# A nanobody against transcription elongation factor 1 homolog

Our target is transcription elongation factor 1 homolog, from Dikarya: MGKRKAARKPTGPKKDKTTLPKTFECLFCSRNDAVQVKLDQKNGMGYLNCKVCNMRFESTINSLTAPVDLYHDWIDANDEVNFPQQKKKRVEDRPPASDEED

Our starting nanobody, numbered sequentially along its chain, is: QVQLQESGGGLVQPGGSLRLSCAASGFTFSDAYMSWVRQAPGEGREWVSGIDSGGGTADYADSVKGRFTIARDNVKNTLYLLMDSLKSDDTAVYYCAKPELVKLPGAVVSAFSWGQGTQVTVSS

Co-folded model of the target and the binder:
């Protein structure tokens, strides 16, 4: 593991990384605090999952990424892959999501 | 290929009951977490219930808890949703859904594979 000793540049004053939300409402099941975010700054990876409906997201992160940033990245990636609000979307019209889910 | 076919929808009075079925093929059903998702007219999709691969753990949205029961038959590769005490707010197209991982540049994201849906209409 070793993740506890990950170097964080602007860390001294913050009461750990819990100052910002680390759990969120799920985009699919709407359960509060069902989405959990884990940021592995040492390996440059962020992990997000809903413990109720098992939706997951993993993405590369940087030293400035906060949990809410990964949550917003999840929202964007979902729009590229799923269209929960538009049933008329066609497969060949799926956004060119291959462009930019960094 | 993943194929999901829902059936059992229909028109029912408030307080009534329905049983939805989903025939699954093209994957190892007994290894998959499975879900029911619904979409009311003009709204986004709402997750309703999910069940683990063995059927031992089921979860429900608060809006249906105590009224709906998810079940699976791993011999027949069929997912069920037993709906009791139906209300007008339950009117929607109901989809059988299988989560899968989709690889994107620099990311991996869950998506659902969906069936065609079955219409449930609860009207007084």
């Amino acid at each position: 593991m070793g993740k506890r000793k990950a170097a964080r540049k602007p860390t001294g004053p913050k009461k750990d990384k819990t100052t910002l939300p680390k759990t969120f409402e799920c985009l699919f099941c709407s359960r509060n605090d069902a989405v959990q975010v884990k940021l592995d700054q040492k390996n440059g990876m962020g992990y997000l999952n809903c413990k109720v409906c098992n939706m997951r997201f993993e993405s590369t992160i940087n030293s400035l990424t906060a949990p809410v940033d990964l949550y917003h990245d999840w929202i964007d990636a979902n729009d590229e892959v799923n269209f929960p609000q538009q049933k008329k979307k066609r497969v060949e019209d799926r956004p060119p999501a291959s462009d930019e889910e960094d | 290929q993943v194929q999901l076919q829902e059936s059992g929808g229909g028109l029912v009075q408030p307080g009534g009951s329905l049983r939805l079925s989903c025939a699954a093929s093209g994957f190892t059903f007994s290894d998959a977490y499975m879900s029911w998702v619904r979409q009311a007219p003009g709204e986004g999709r709402e997750w309703v219930s999910g069940i683990d691969s063995g059927g031992g753990t089921a979860d429900y949205a608060d809006s249906v808890k105590g009224r709906f029961t998810i079940a699976r038959d791993n011999v027949k590769n069929t997912l069920y949703l037993l709906m009791d005490s139906l209300k007008s707010d339950d009117t929607a197209v109901y989809y059988c859904a299988k989560p899968e991982l989709v690889k994107l540049p620099g990311a991996v994201v869950s998506a659902f594979s969906w069936g065609q849906g079955t219409q449930v209409t609860v009207s007084s």

Every structure here, and every verdict on whether binding rises, falls or holds, is computed rather than measured.

## CDR3 and the target helix

We begin with P105T+V109E, in the binder's CDR3 loop. P105 has no steady partner, while V109 rests against target F57 on a strand and A77 and V81 on a helix. This mutant is predicted to bind far worse, and it has no reliable pose. The likely cost is a charge among hydrophobic side chains, though losing the proline may also matter.

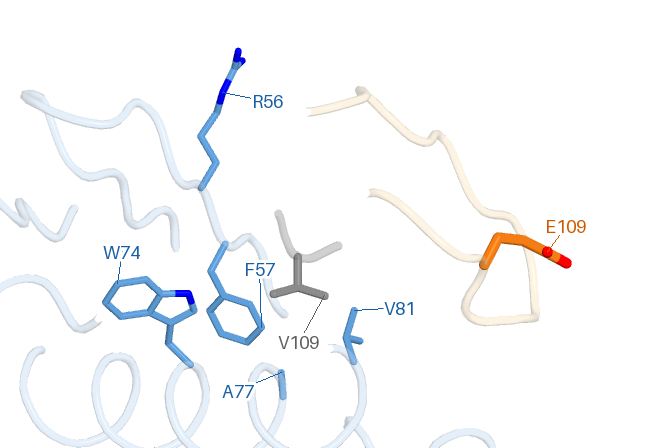
V109E laid onto the parent's pose near target F57, A77 and V81, with the old side chain gray, the new one orange and target residues blue. Each close-up shows one of several predicted models, with close polar atoms joined by dashes; the text follows the consensus of the predictions, so the two can differ.

Now take A107Y+A111W. Binder A107 lies against target F57 and S59, and A111 grazes target M55, V81 and N82. Computed binding goes down sharply. We get no trustworthy complex, but two large rings may simply need more room than the alanines leave.

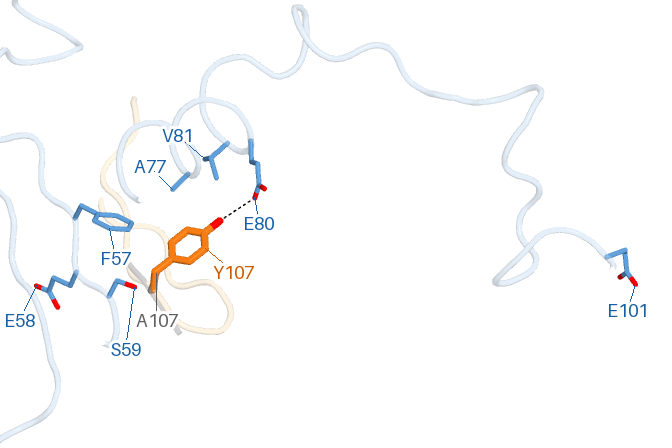
A107Y beside target F57, E58 and S59.

## CDR1, CDR2 and the target loop at V52

In Y33W+D59I, the CDR1 tyrosine being replaced hydrogen-bonds to the backbone of target V52 and touches C53 and N54, while D59 in CDR2 leans on the same valine. The prediction comes out about level, so we keep the parent sequence. The tryptophan only brushes target C53, and the isoleucine still meets V52. The tyrosine's hydrogen bond may be dispensable, unless the isoleucine compensates.

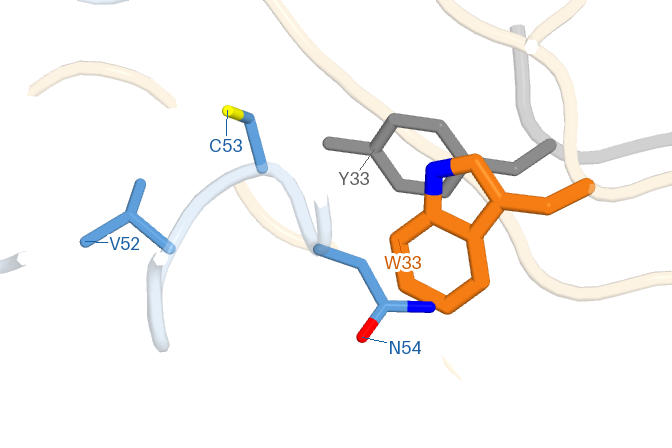
Y33W with target V52, C53 and N54.

What about Y33A+L104T? It replaces that same tyrosine along with CDR3's L104, which covers target A77 and V81. The mutant comes out behind in the prediction, with its placement uncertain. Both replacements give up nonpolar surface, so either could be responsible.

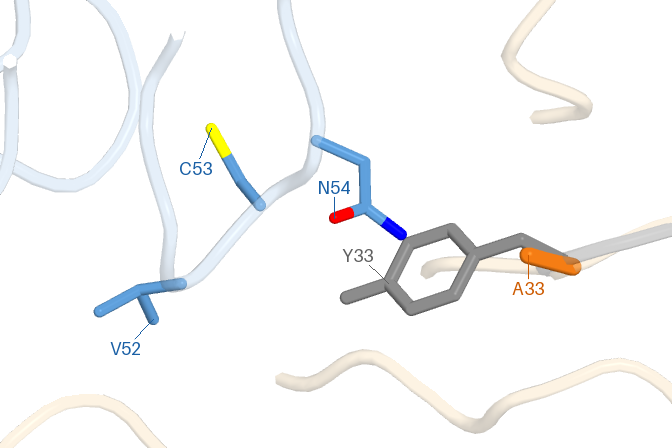
Y33A laid onto the parent's pose, near target V52, C53 and N54.

## CDR3 along the target strand and helix

L101Y+L104G changes two binder leucines, one just reaching target R56 and the other lying on target A77 and V81. Predicted binding is much worse, and no dependable pose emerges. Glycine may both remove the helix contact and loosen the loop, but we cannot separate that from the tyrosine's added bulk.

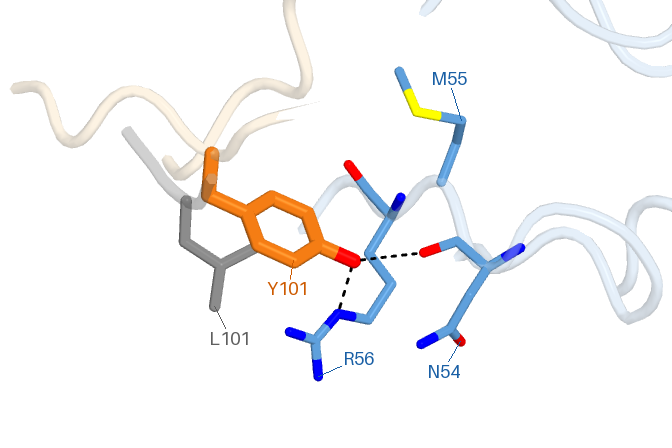
L101Y near target N54, M55 and R56.

P105K+S110G pairs the partnerless proline with binder S110, which sits against target M55 and R56 and hydrogen-bonds to the R56 backbone through both its own backbone and its side chain. This mutant falls far behind in the prediction. Without a credible structure, we can only suspect the lost hydroxyl and extra flexibility at both positions.

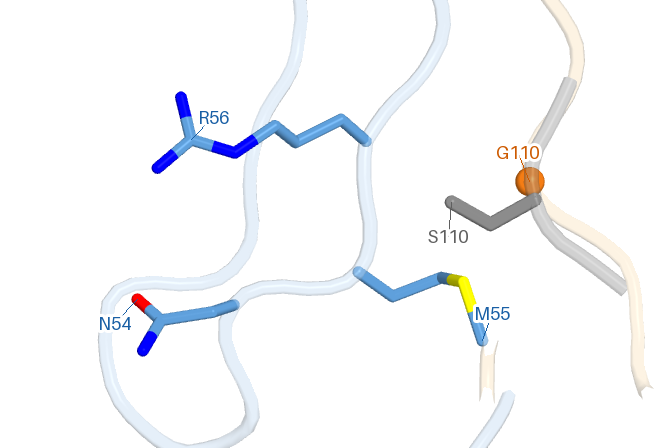
S110G alongside target N54, M55 and R56.

P105K+F112S combines that lysine with a replacement of binder F112, whose ring meets target F28 and M55. Computed binding goes down, and the pose is unresolved. A small, polar serine probably covers this hydrophobic patch poorly, although the proline is gone too.

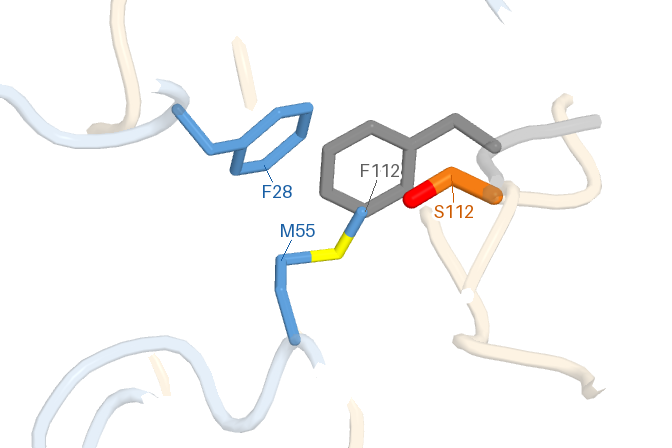
F112S facing target F28 and M55.

Consider L101I+P105L, where the leucine skims target R56 and the proline holds on to nothing. The mutant is predicted to bind much worse and has no convincing pose. The contacts do not explain this; perhaps these residues shape the loop.

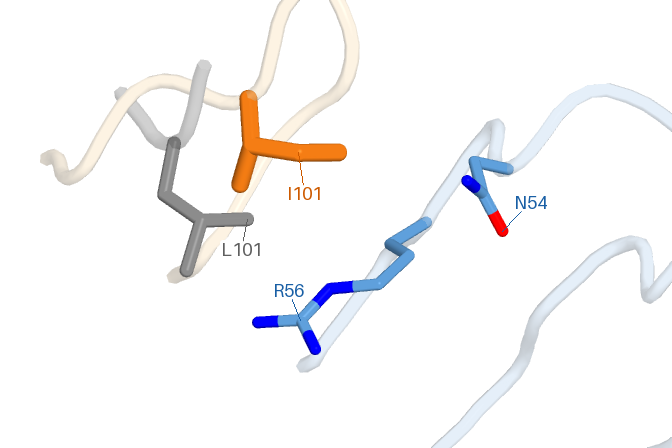
L101I near target N54 and R56.

L104R+S110V replaces the leucine on target A77 and V81 and the serine bonded to target R56. Computed binding drops steeply, leaving no clear arrangement to inspect. Arginine brings charge to a nonpolar surface and valine lacks a hydroxyl, and either could hurt.

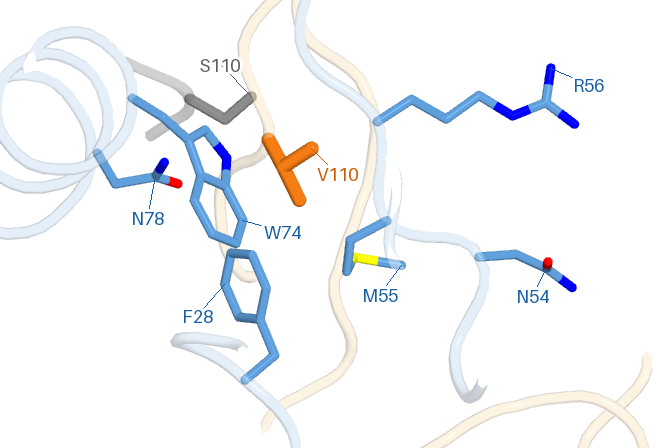
S110V with target F28, M55 and R56.

With S110E+A111Y, we change that serine and the neighboring alanine, which lightly touches target M55, V81 and N82. The prediction puts this mutant behind. The glutamate keeps the hydrogen bonds to target R56 and adds a salt bridge to it, while the tyrosine settles on target V81 and N82. The added contacts don't account for the loss; stripping water from a charge may cost more than they return.

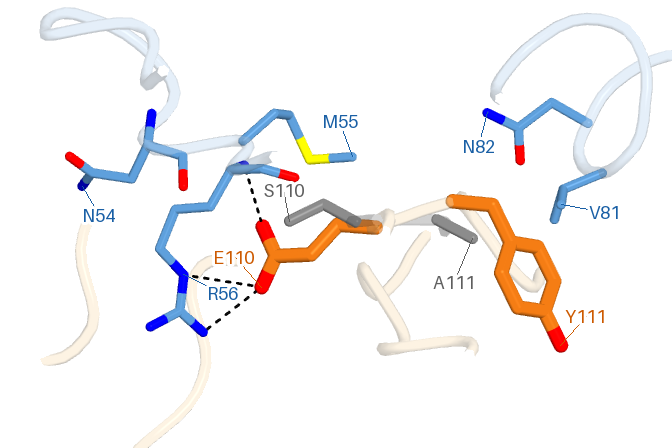
S110E+A111Y among target M55, R56, V81 and N82.

Next is V108T+V109I. Binder V108 pairs backbone to backbone with target E58, and V109 sits among target F57, A77 and V81. Computed binding goes up, and this becomes the parent sequence. The threonine preserves the backbone pairing, while the isoleucine keeps the valine's partners and also reaches target W74 and N78. The backbones of binder S110 and F112 gain hydrogen bonds to target N82, though binder V102 leaves target V81. Fuller packing between strand and helix is a plausible reason, but the threonine may contribute.

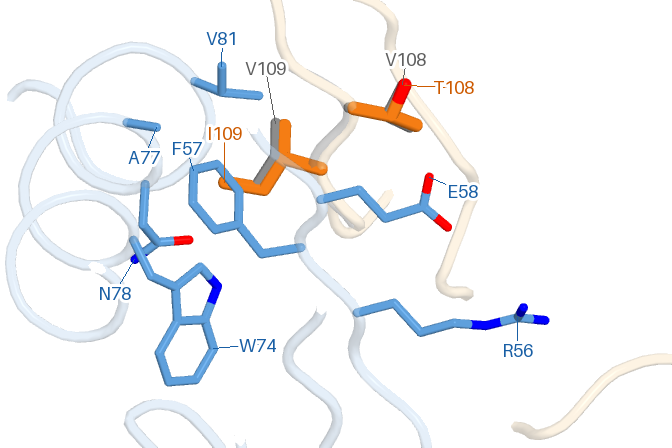
V108T+V109I with target F57, E58, W74, A77, N78 and V81.

From there, T108I+I109V replaces the threonine paired with target E58 and the isoleucine between strand and helix. This mutant is predicted to bind worse. The backbone pairing survives, but the valine falls short of target W74 and N78, even as binder V102 and A111 close on target V81. That fits a preference for isoleucine at 109, though again both positions change together.

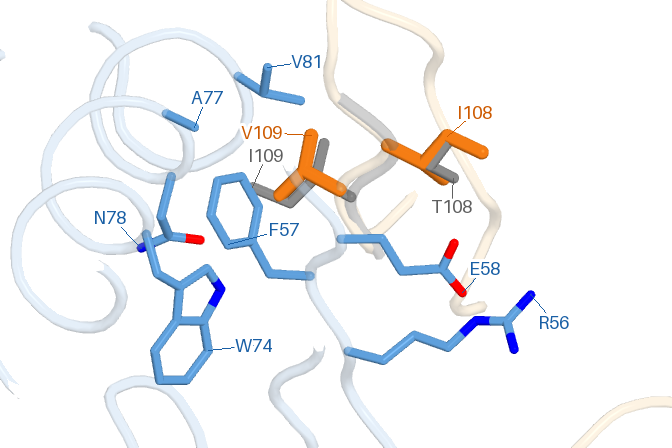
T108I+I109V with target F57, E58, W74, A77, N78 and V81.

S110T+F112V alters the serine on target M55 and R56 and the phenylalanine on target F28 and M55. Computed binding holds about steady, and the parent sequence stays. Threonine retains the serine's hydrogen bonds but no longer packs against target R56, valine still reaches the hydrophobic patch, and binder Y60 loses its backbone hydrogen bond to target R31. Keeping a hydroxyl at one position and a nonpolar group at the other seems sufficient.

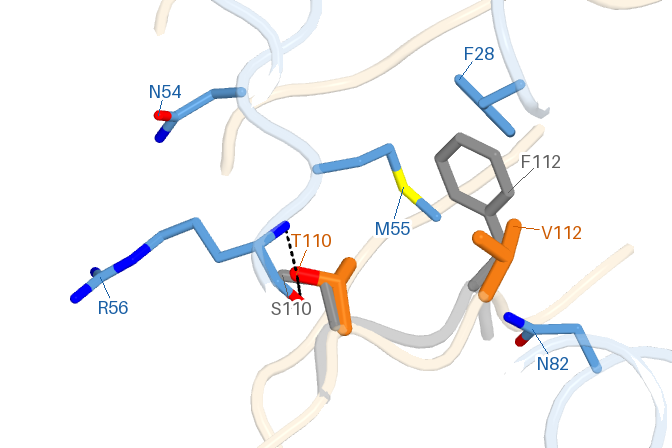
S110T+F112V beside target F28, M55, R56 and N82.

In A107E+F112S, we replace the alanine against target F57 and S59 and that same phenylalanine. The mutant lands far behind in the prediction, without a settled pose. Both replacements put polar groups where nonpolar ones made contact, which is the likely trouble.

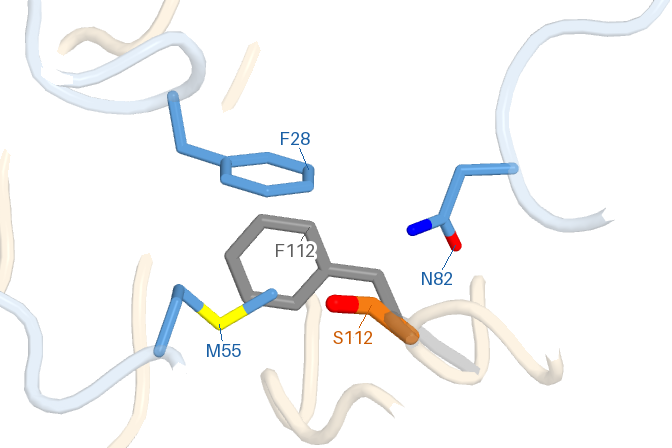
F112S laid onto the parent's pose, near target F28, M55 and N82.

G106L+S110K involves two binder residues that pair with the target backbone, the glycine at T60 and the serine at R56. Computed binding goes far down. No reliable complex results, but lysine could be repelled by target R56, and leucine might fit the loop poorly.

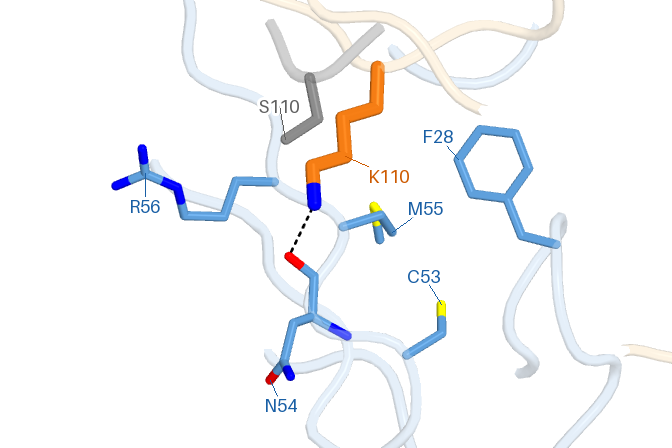
S110K near target N54, M55 and R56.

How about I109Y+S110W? The isoleucine nestles between target F57 and the helix, and the serine lies along target M55 and R56. This mutant is predicted to bind far worse, and its position on the target is uncertain. Adjacent large rings probably crowd the center of the interface.

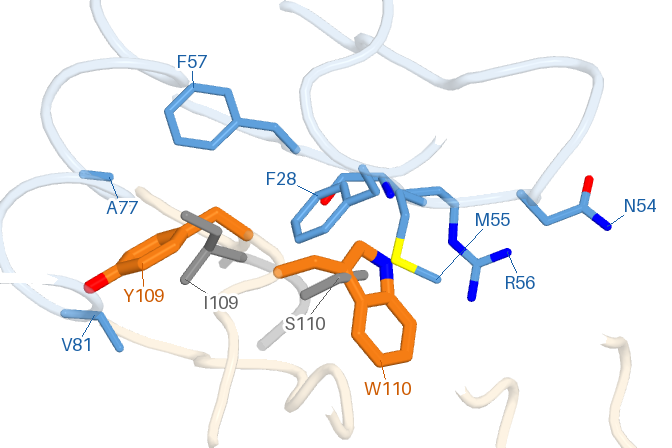
I109Y+S110W among target M55, R56, F57, A77 and V81.

G106T+A111Q replaces the glycine paired with target T60 and the alanine loosely touching target M55, V81 and N82. Predicted binding is essentially unchanged, so neither replacement is carried forward. The threonine keeps the pairing and adds a backbone hydrogen bond to target S59, and the glutamine rests on target V81. Both positions apparently have some room.

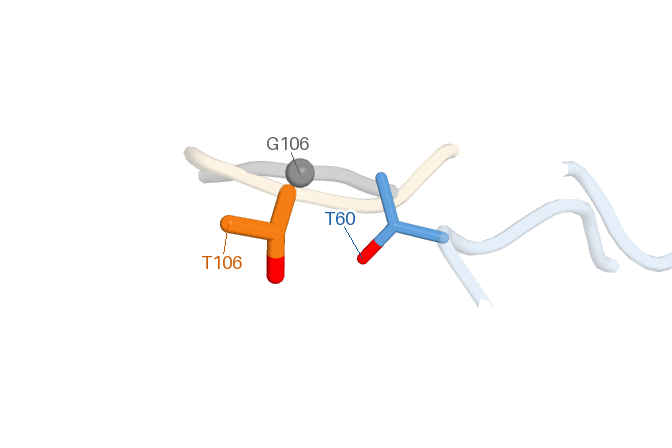
G106T next to target T60.

## CDR1 and the target surface from C53 to R56

Turn to Y33E+S110E. In the current parent sequence, Y33 touches target C53, and S110 bonds to target R56 and N82. Computed binding goes down. Binder E33 finds no steady partner, and E110 forms a salt bridge with target R56 but loses the bond to N82. Binder Y60 also lets go of target R31. Lost packing may contribute, and once again that salt bridge comes with no net gain.

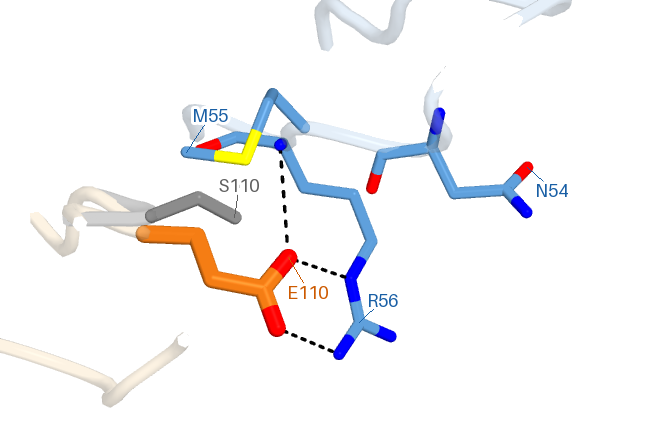
S110E alongside target N54, M55 and R56.

Y33F+G55D replaces the tyrosine on target C53 and a CDR2 glycine with no lasting target contact. The mutant comes out far ahead in the prediction, and we keep both replacements. The phenylalanine lies against target C53 and N54, while the aspartate has no steady partner. So small a change in contacts hardly explains so large a gain. The ring may sit better without its hydroxyl, or the aspartate may act through loop shape or longer-range charge effects.

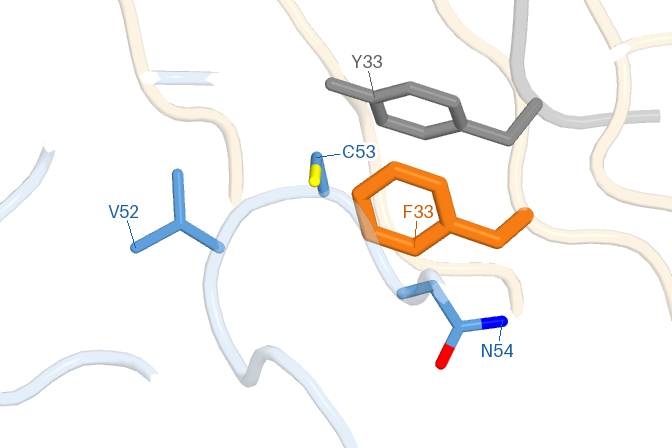
Y33F with target V52, C53 and N54.

## The whole interface

The best design overall carries Y33F+G55D+V108T+V109I and is predicted to bind far better than the starting nanobody: QVQLQESGGGLVQPGGSLRLSCAASGFTFSDAFMSWVRQAPGEGREWVSGIDSGDGTADYADSVKGRFTIARDNVKNTLYLLMDSLKSDDTAVYYCAKPELVKLPGATISAFSWGQGTQVTVSS

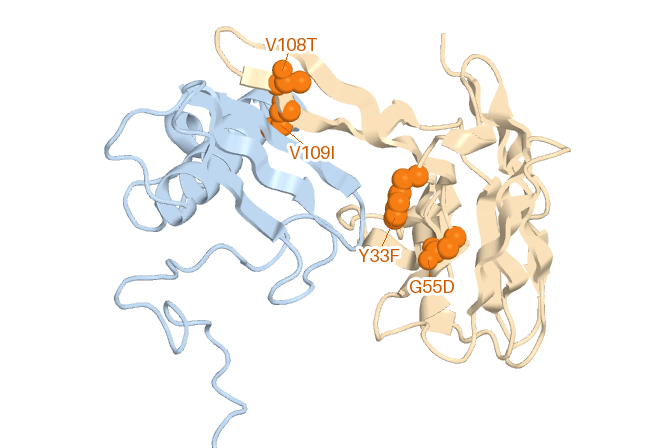
The final complex, with the target pale blue, the binder pale orange and the side chains that differ from the start as orange spheres.

So what does this target want? The predictions favor a CDR3 whose backbone at 106, 108 and 110 pairs with target T60, E58 and R56. They favor isoleucine at binder 109, between target F57 and the helix, together with threonine at 108. Binder 110 suits a small side chain with a hydroxyl, serine or threonine, and 112 suits a hydrophobic one, phenylalanine or valine, against target F28 and M55.

Around that core, the favored binder keeps L104 on the helix, P105 in the loop and a small A107 against the strand. Its framework W47 covers target C29, V52 and C53. An aromatic ring at binder 33 is preferred, with phenylalanine doing best in company with aspartate at binder 55.

Because the replacements come in pairs, the cautions are inferences. The predictions argue against charge or large rings at binder 107, 109 and 110, against giving up hydrophobic side chains at 104 and 112, and against replacing P105 merely because it has no partner on the target.